Substitutions in an antibody Fv directed at a Pseudoalteromonas tail fiber assembly protein

The binder covered a largely helical surface and an adjoining loop on a tail fiber assembly protein from an unclassified Pseudoalteromonas. Arginines and lysines lined part of this surface, next to exposed tryptophan, methionine and aspartate side chains. Every structure and every reported effect on binding was a computational prediction, not an experimental measurement.

Target sequence: MLLSGTLNGKKVCNIEASSDLITEVQKVELQKSVDRLCLRKKRNALISKYDWTQMPDAPLTQEQKVVWSEYRQALRDLPQQFEDIHDAVWPVAPNA

Starting Fv: VH: EVKLHQSGAELVNPGASVKISCKAPGYTFTDFFMEWVKQRPGHGLEWIGEIFPGDGDTNYNEKFKDKATFTADTSSNTAYMQLSSLTSDDSAVYYCAKSPFAYWGQGTTVTVSS VL: DIELTQSPSSMYASLGERVTITCKASQDIENFVNWFQQKPGKSPKTLIYHASILLDGVPSRFSGSGSGQDYSLIISSLEFEDMGIYYCLQSYGWPYTFGGGTKLELK

Predicted complex (target, then binder):
Amino acid sequence: MLLSGTLNGKKVCNIEASSDLITEVQKVELQKSVDRLCLRKKRNALISKYDWTQMPDAPLTQEQKVVWSEYRQALRDLPQQFEDIHDAVWPVAPNA
Amino acid sequence: EVKLHQSGAELVNPGASVKISCKAPGYTFTDFFMEWVKQRPGHGLEWIGEIFPGDGDTNYNEKFKDKATFTADTSSNTAYMQLSSLTSDDSAVYYCAKSPFAYWGQGTTVTVSS
Amino acid sequence: DIELTQSPSSMYASLGERVTITCKASQDIENFVNWFQQKPGKSPKTLIYHASILLDGVPSRFSGSGSGQDYSLIISSLEFEDMGIYYCLQSYGWPYTFGGGTKLELK
Repeated sequence: MLLSGTLNGKKVCNIEASSDLITEVQKVELQKSVDRLCLRKKRNALISKYDWTQMPDAPLTQEQKVVWSEYRQALRDLPQQFEDIHDAVWPVAPNA
Repeated sequence: EVKLHQSGAELVNPGASVKISCKAPGYTFTDFFMEWVKQRPGHGLEWIGEIFPGDGDTNYNEKFKDKATFTADTSSNTAYMQLSSLTSDDSAVYYCAKSPFAYWGQGTTVTVSS
Repeated sequence: DIELTQSPSSMYASLGERVTITCKASQDIENFVNWFQQKPGKSPKTLIYHASILLDGVPSRFSGSGSGQDYSLIISSLEFEDMGIYYCLQSYGWPYTFGGGTKLELK
């Protein structure tokens, strides 16, 4: 398995998980960095997917616009709320 | 009012770089992706990629990941695209657009001389 | 990549005629479709986003419809200022892709 991420402030790419070039502690730190990058990418995709709900002419009530805005804010806050991203609870998209 | 204003036309030599700006007043700059699009006669419209100014995250079309670099300055509400190692194939009109592609900049023509 | 096929590639139509332009996606794109108009030498102007939502300030003769893989832009009664090239765009998945365009000319 190849790992990429940030280790000791430097970007590292394509390190074999079984590699002797890095310690077991460094492998865990690299995996945490990769997991956070993946979380941010998924979060950003959801924000982009629902940008249309924030348009003034979207066919949504004011109450619905507020609910969507809160969902998007919860998405923006998600990476900061969890030390271990495996504990992250993803906000649920409004039904309308 | 959302009004995207791009920097002016560029005439540049092959191998050079150019940096196009897109000033984006009229909305919360950090809350929406800024999209970048290339248009050439005969090649239609191509999505180059996007930047989320809130955290600086980027997504590039694979075709352009070695050509284009996005940055954003949240203090001036301005997005930037740098194009490197220019060739004649990079001669085009380049647009910024606010997600979800609702508002477009006026375009920046880049001409790579021979 | 998600491919968008626009039809027709060009057409002539008379003033007052109903015009339909289609955009077929290579997979379900869940209404993440925009339509925009471009006139010579000008930037694109978005008409419709999310398949059917008319952008504020766009004349009501424009409408969008469709679902799944099949989407349409409809001009109910063609006006002189509607000449130009029309494009669809999908924003369902990366890379975002554009249709090849439909050139609309008046008879």

Residues are numbered sequentially along each chain, and those of the binder are labelled heavy or light. Each mutant was made from, and compared with, the running best, initially the starting Fv.

1. Heavy F32->K/S99->Y replaced a phenylalanine that lay against target D51 and Q54 and a serine hydrogen-bonded to target D51. The calculation disfavored the pair. No reliable binding mode emerged. A tyrosine may have been too large for the space beside the aspartate, although the lysine could equally have been responsible.

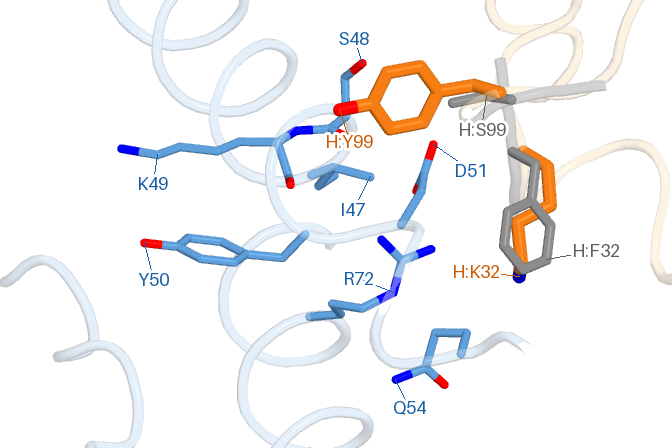
Heavy F32->K/S99->Y overlaid on the earlier pose near target D51 and Q54, with old side chains gray, new ones orange and target residues blue. Dashes in these pictures mark polar contacts in a single prediction; the discussion ignores those that don't recur across predictions.

2. The next mutant combined heavy N59->R/P100->L with light Y49->D. The asparagine had hydrogen-bonded to target K41, and the proline had rested on target D51, W52 and M55. The tyrosine had covered target W52, M55 and D57 and hydrogen-bonded to target D57 and the A58 backbone. This combination was strongly disfavored, and its placement was uncertain. Possible causes included lost nonpolar packing and like charges introduced near target K41 and D57.

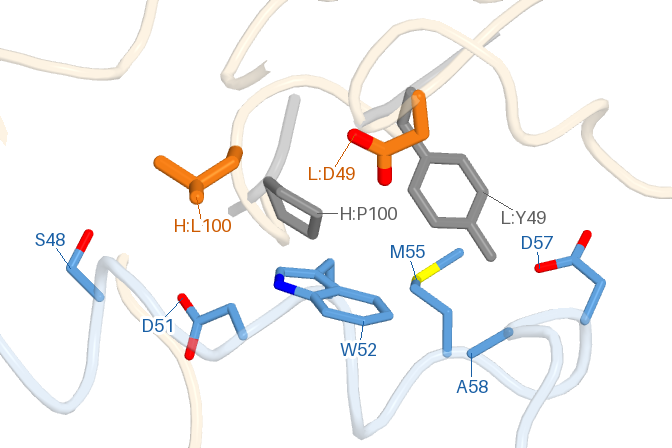
Light Y49->D and heavy P100->L overlaid on the earlier pose near target D51, W52, M55 and D57.

3. Heavy F33->L/light Y96->L exchanged two aromatic residues, the first packed against target N44 and S48 and the second hydrogen-bonded to target S48. The mutant was disfavored and could not be positioned with confidence. Leucine offers neither a flat ring nor a hydroxyl, so either substitution might have loosened the fit against this helix.

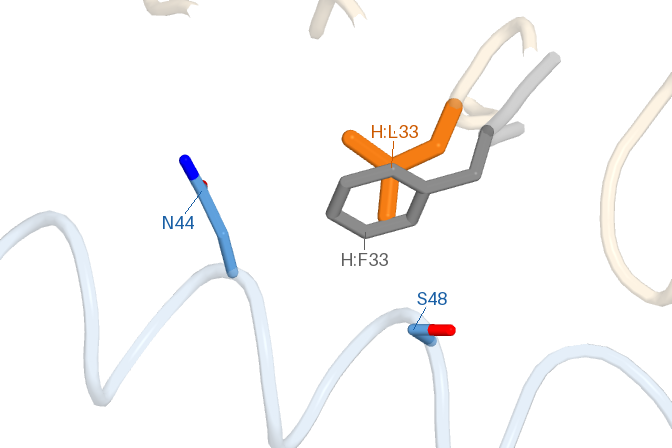
Heavy F33->L beside target N44 and S48.

4. Heavy E50->H altered a CDR-H2 glutamate that only grazed target S48. The calculation favored it, and it became the running best. The histidine was just as peripheral, but new packing appeared between heavy F33 and target I47, heavy S99 and target D51, and light W94 and target N44. The heavy T58 backbone lost its hydrogen bond to target K41. Any benefit was probably indirect, arising from a resettling of neighboring residues.

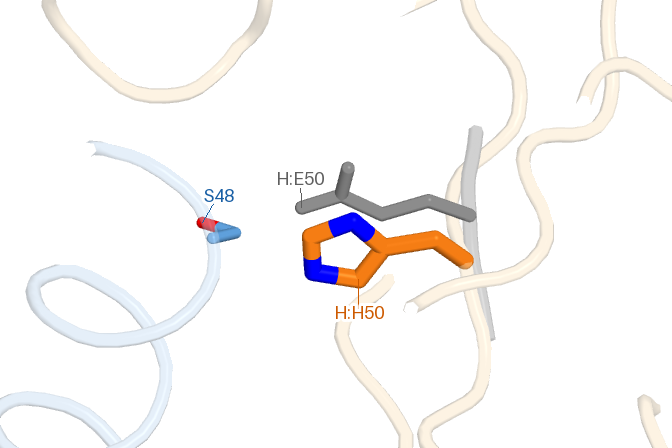
Heavy E50->H beside target S48.

5. In heavy F52->L/S99->A with light F32->D, the heavy phenylalanine had contacted target I47 and R76, the serine had packed and hydrogen-bonded with target D51, and the light phenylalanine had lain against target K49, Y50 and W52. This mutant was favored, and all three substitutions were carried forward. Each new side chain made only marginal contact. Heavy D31 and D57 gained packing on target R76 and R40, respectively, while heavy F32, F33 and P100 each lost some. Smaller residues may have let the acidic loops settle against the arginines, but no single substitution could be credited.

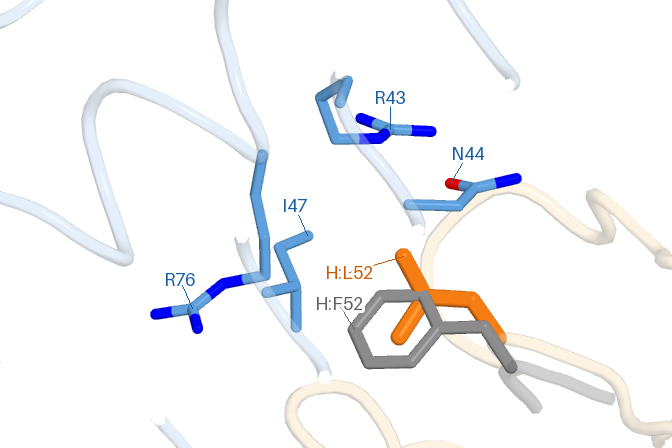
Heavy F52->L among target R43, N44, I47 and R76.

6. Heavy H50->E/light E30->D restored the glutamate in place of the histidine at the margin of target S48 and shortened a side chain that formed a salt bridge with target K49. The calculation was indifferent, and the running best was retained. The aspartate kept the bridge, suggesting that the flexible lysine could reach either acid. Histidine at heavy 50 appeared dispensable in this background.

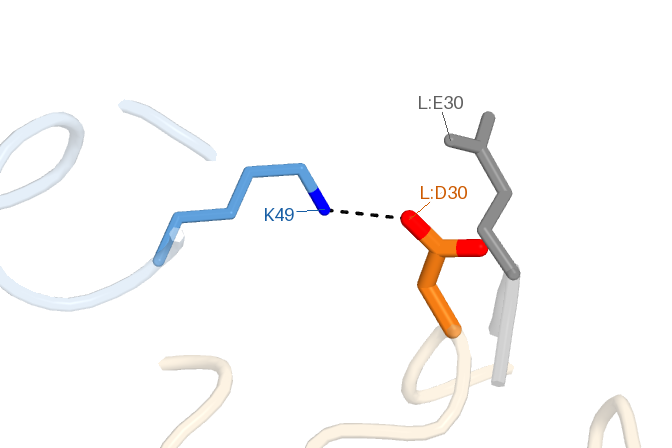
Light E30->D beside target K49.

7. Heavy L52->G removed a side chain that brushed target R43, N44, I47 and R76. The mutant was neither favored nor disfavored, and was not kept. Glycine made no persistent contact, and heavy D31 stopped packing against target R76. The leucine therefore seemed to contribute little to predicted binding.

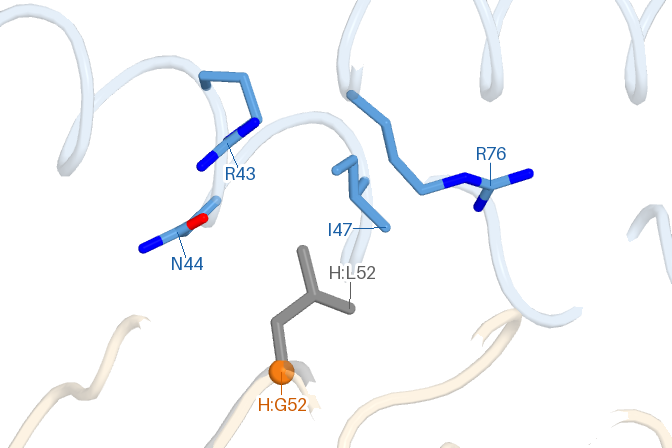
Heavy L52->G near target R43, N44, I47 and R76.

8. Heavy F33->W was combined with light I53->R/L55->Y. The phenylalanine had packed against target N44 and I47, the isoleucine against target W52, D57, A58 and P59, and the leucine had skimmed target M55 and D57. The calculation disfavored this mutant by a wide margin and yielded no dependable complex. The larger rings may have crowded the interface, or arginine may have suited the nonpolar patch at target W52 and P59 poorly.

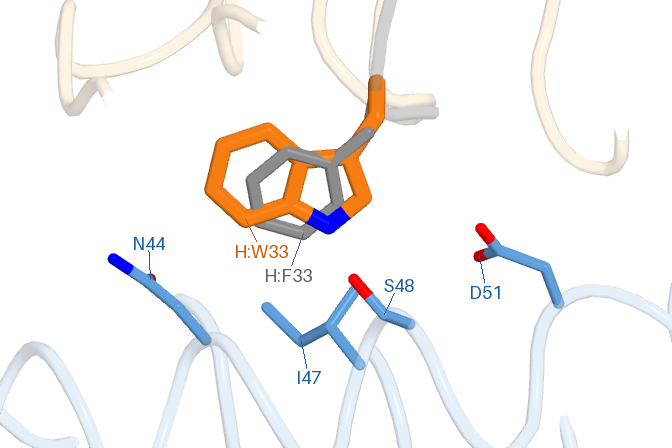
Heavy F33->W near target N44, I47, S48 and D51.

9. Heavy P100->I changed only the CDR-H3 proline lying on target D51 and M55. It was strongly disfavored. The isoleucine contacted target D51 and W52 but no longer M55. Heavy D31 lost its packing on target R76, and heavy D57 its hydrogen bond to target N44. Gains elsewhere, including a salt bridge from light D32 to target K49, did not compensate. Proline's compact ring and restricted backbone probably held this short loop in a shape that fitted the target.

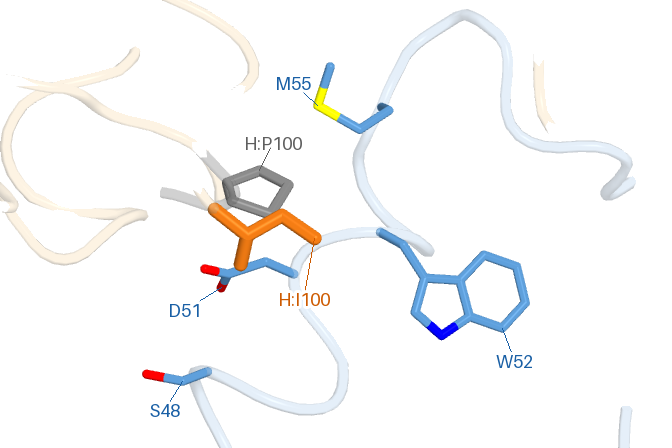
Heavy P100->I among target S48, D51, W52 and M55.

10. Light I53->F placed a ring where isoleucine had touched target W52, D57, A58 and P59. The calculation showed no real preference, and isoleucine stayed. Phenylalanine still packed against target W52 and P59, though not against the other two. Covering this nonpolar pair may have mattered more than the exact shape of the side chain.

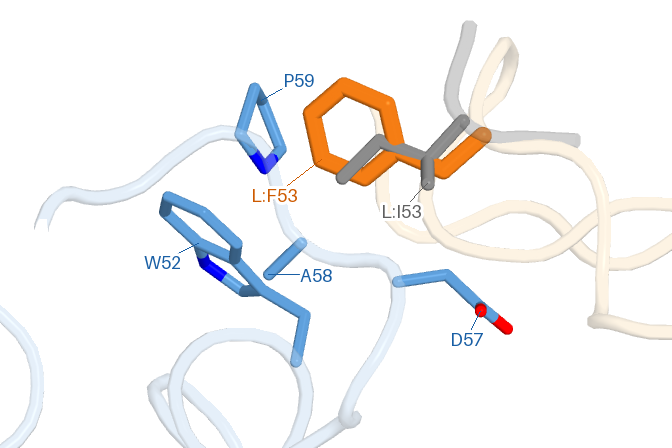
Light I53->F near target W52, D57, A58 and P59.

11. Heavy L52->R introduced a charge at the position loosely contacting target R43, N44, I47 and R76. The result was heavily disfavored. The new arginine sat close to target R76, while heavy D31 lost both its packing there and its backbone hydrogen bond to target R72. Heavy F33 also left target I47. Since phenylalanine, leucine and glycine had all been accommodated, electrostatic repulsion was the likeliest explanation.

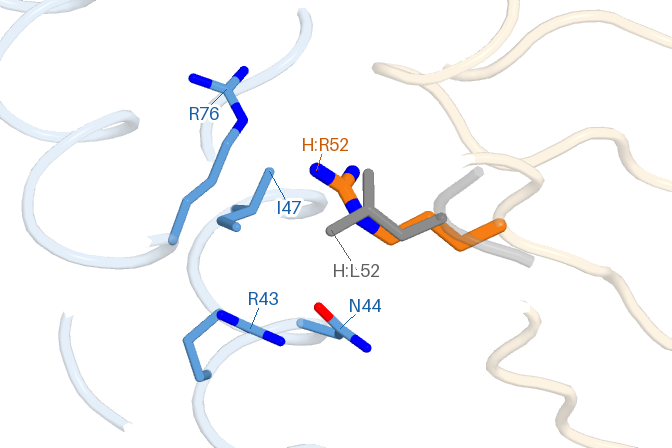
Heavy L52->R near target R43, N44, I47 and R76.

12. Heavy N59->S/light Y96->F shortened an asparagine, by now only in glancing contact with target K41 and N44, and removed the hydroxyl that hydrogen-bonded to target S48. The calculation disfavored the mutant. The serine and phenylalanine barely reached target N44 and S48, respectively, and the salt bridge to target R40 passed from heavy D57 to heavy D55. The missing hydrogen bond was a plausible cause, consistent with mutant 3, although light Y96 was never changed alone.

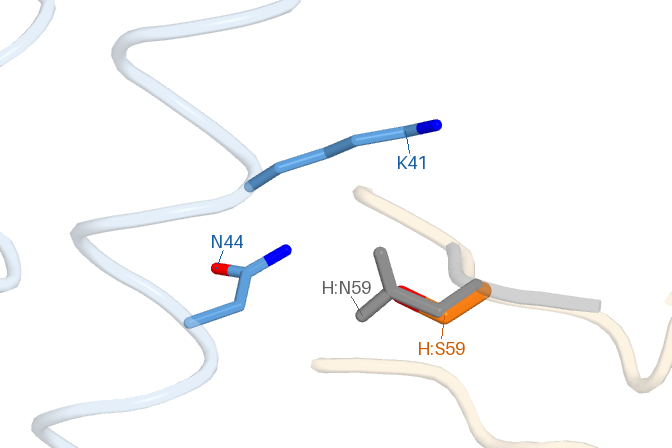
Heavy N59->S beside target K41 and N44.

13. Heavy L52->F/P100->G with light E30->S replaced the leucine bordering target I47 and R76, the proline on target D51 and M55, and the glutamate paired with target K49. This mutant was markedly disfavored, with no trustworthy pose. Because the starting Fv had tolerated phenylalanine at heavy 52, a more flexible CDR-H3 or the loss of the salt bridge seemed the more probable cause.

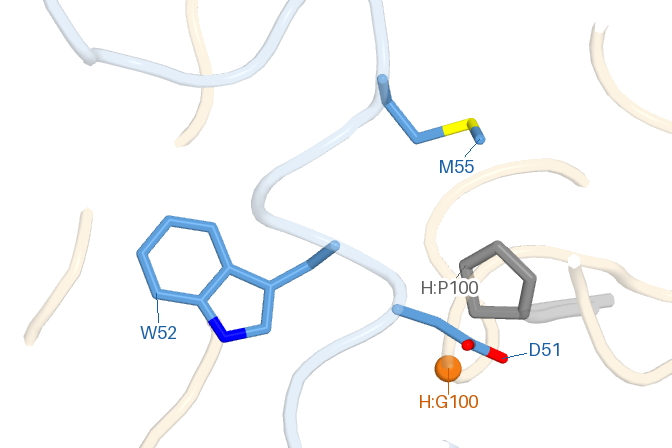
Heavy P100->G near target D51, W52 and M55.

14. Light Y49->H/I53->L altered two residues facing the target loop. The framework tyrosine had packed against target W52, M55 and D57, with hydrogen bonds to target D57 and the A58 backbone, and the isoleucine had touched target W52, D57, A58 and P59. Favored by the calculation, the pair became the running best. Histidine preserved the tyrosine's contacts except the bond to target A58, and leucine covered target W52 and P59. Light D56 lost a backbone hydrogen bond to target D57, but also its proximity to that like charge. Reduced repulsion may have helped, though the contacts did not clearly explain the gain or assign it to either substitution.

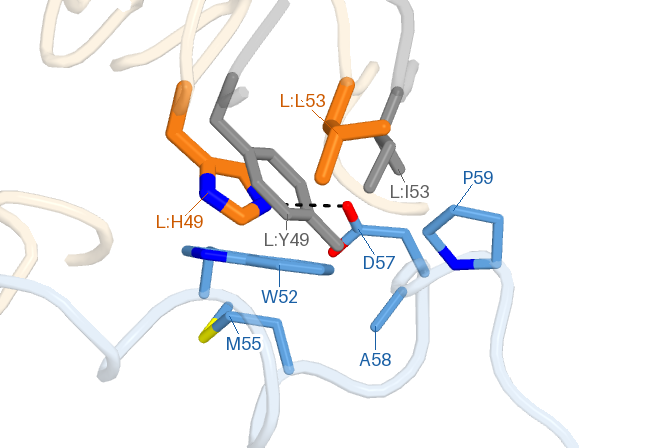
Light Y49->H/I53->L near target W52, M55, D57, A58 and P59.

15. Heavy H50->E, this time alone, reverted the histidine at the edge of target S48. It left the calculated outcome essentially unchanged, and histidine was retained. The glutamate again made only slight contact. The advantage seen in mutant 4 thus seemed to depend on the surrounding sequence.

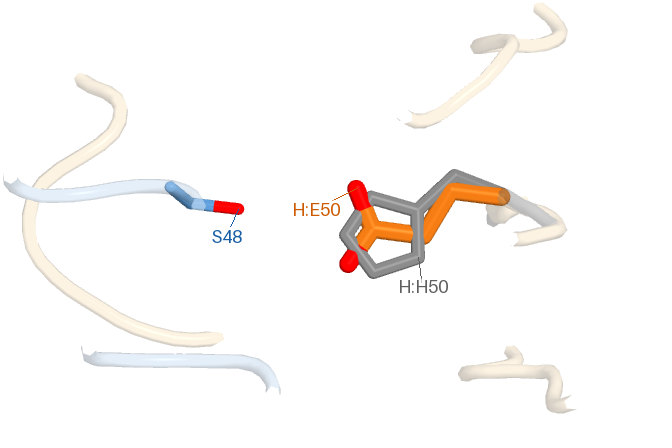
Heavy H50->E beside target S48.

16. Light E30->D/L55->K/Y92->F changed the glutamate bridged to target K49, a leucine grazing target D57, and a tyrosine with no lasting target contact. The calculation treated this mutant as about equal to the running best, which stood. The salt bridge survived, the lysine remained marginal, and the phenylalanine stayed clear of the target. Heavy N59 and the heavy T58 backbone regained hydrogen bonds to target K41, whereas heavy Y103 left target M55 and light D56 again approached target D57. These shifts may have been minor or offsetting.

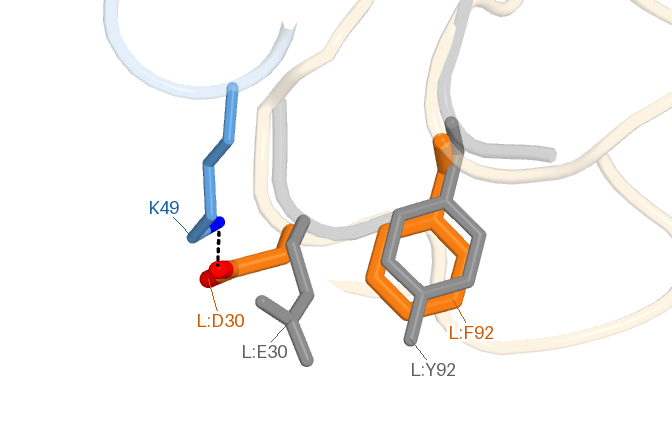
Light E30->D/Y92->F shown with target K49.

17. Heavy D55->R/N59->F/A102->G replaced an aspartate salt-bridged to target R43, an asparagine just reaching target K41 and N44, and an alanine packed on target M55. The calculation strongly disfavored the combination and found no convincing placement. Charge reversal facing the target's arginines was a likely contributor, as in mutant 11, but the other substitutions could not be excluded.

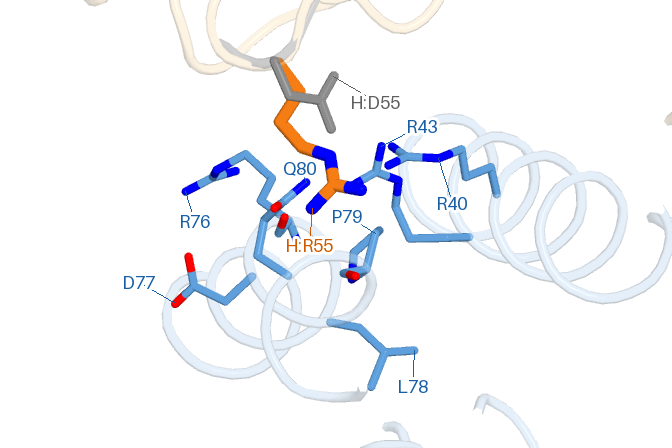
Heavy D55->R overlaid on the earlier pose near target R40, R43 and R76.

The best design overall was mutant 14, which carried heavy E50->H/F52->L/S99->A and light F32->D/Y49->H/I53->L. The calculation favored it greatly over the starting Fv and modelled its interface with confidence.

Final Fv: VH: EVKLHQSGAELVNPGASVKISCKAPGYTFTDFFMEWVKQRPGHGLEWIGHILPGDGDTNYNEKFKDKATFTADTSSNTAYMQLSSLTSDDSAVYYCAKAPFAYWGQGTTVTVSS VL: DIELTQSPSSMYASLGERVTITCKASQDIENDVNWFQQKPGKSPKTLIHHASLLLDGVPSRFSGSGSGQDYSLIISSLEFEDMGIYYCLQSYGWPYTFGGGTKLELK

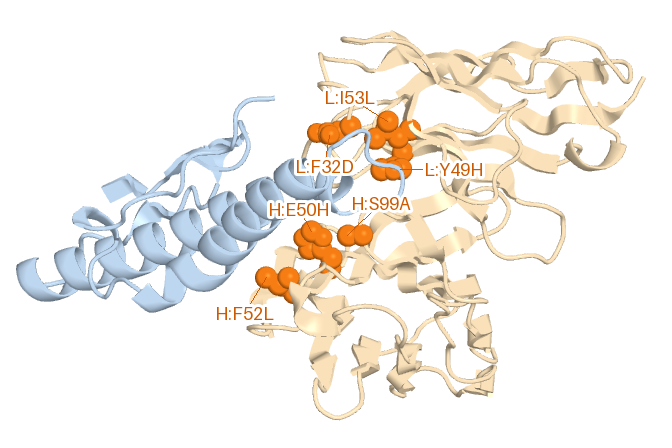
The final complex, with the target pale blue, the binder pale orange and side chains differing from the start as orange spheres.

The predictions favored a binder that met the target's basic residues with acids: heavy D31 at target R76, heavy D55 and D57 around target R40 and R43, and either glutamate or aspartate at light 30 for target K49. Along the helix, the favored designs kept heavy F33 against target N44 and I47 and the hydroxyl of light Y96 at target S48, although neither was tested alone. Over target D51 and M55 the predictions favored proline at heavy 100, with heavy A102 and Y103 also covering the methionine. Toward the target loop, they favored a hydrogen-bonding ring at light 49 for target W52, M55 and D57, and a nonpolar residue at light 53 for target W52 and P59.

Heavy 50 accepted either histidine or glutamate in the later designs, and heavy 52 needed only to be uncharged among the residues tried. The changes to avoid, on these predictions, were positive charge facing the target's arginines, replacement of heavy P100 and, less certainly, loss of the hydrogen bond to target S48.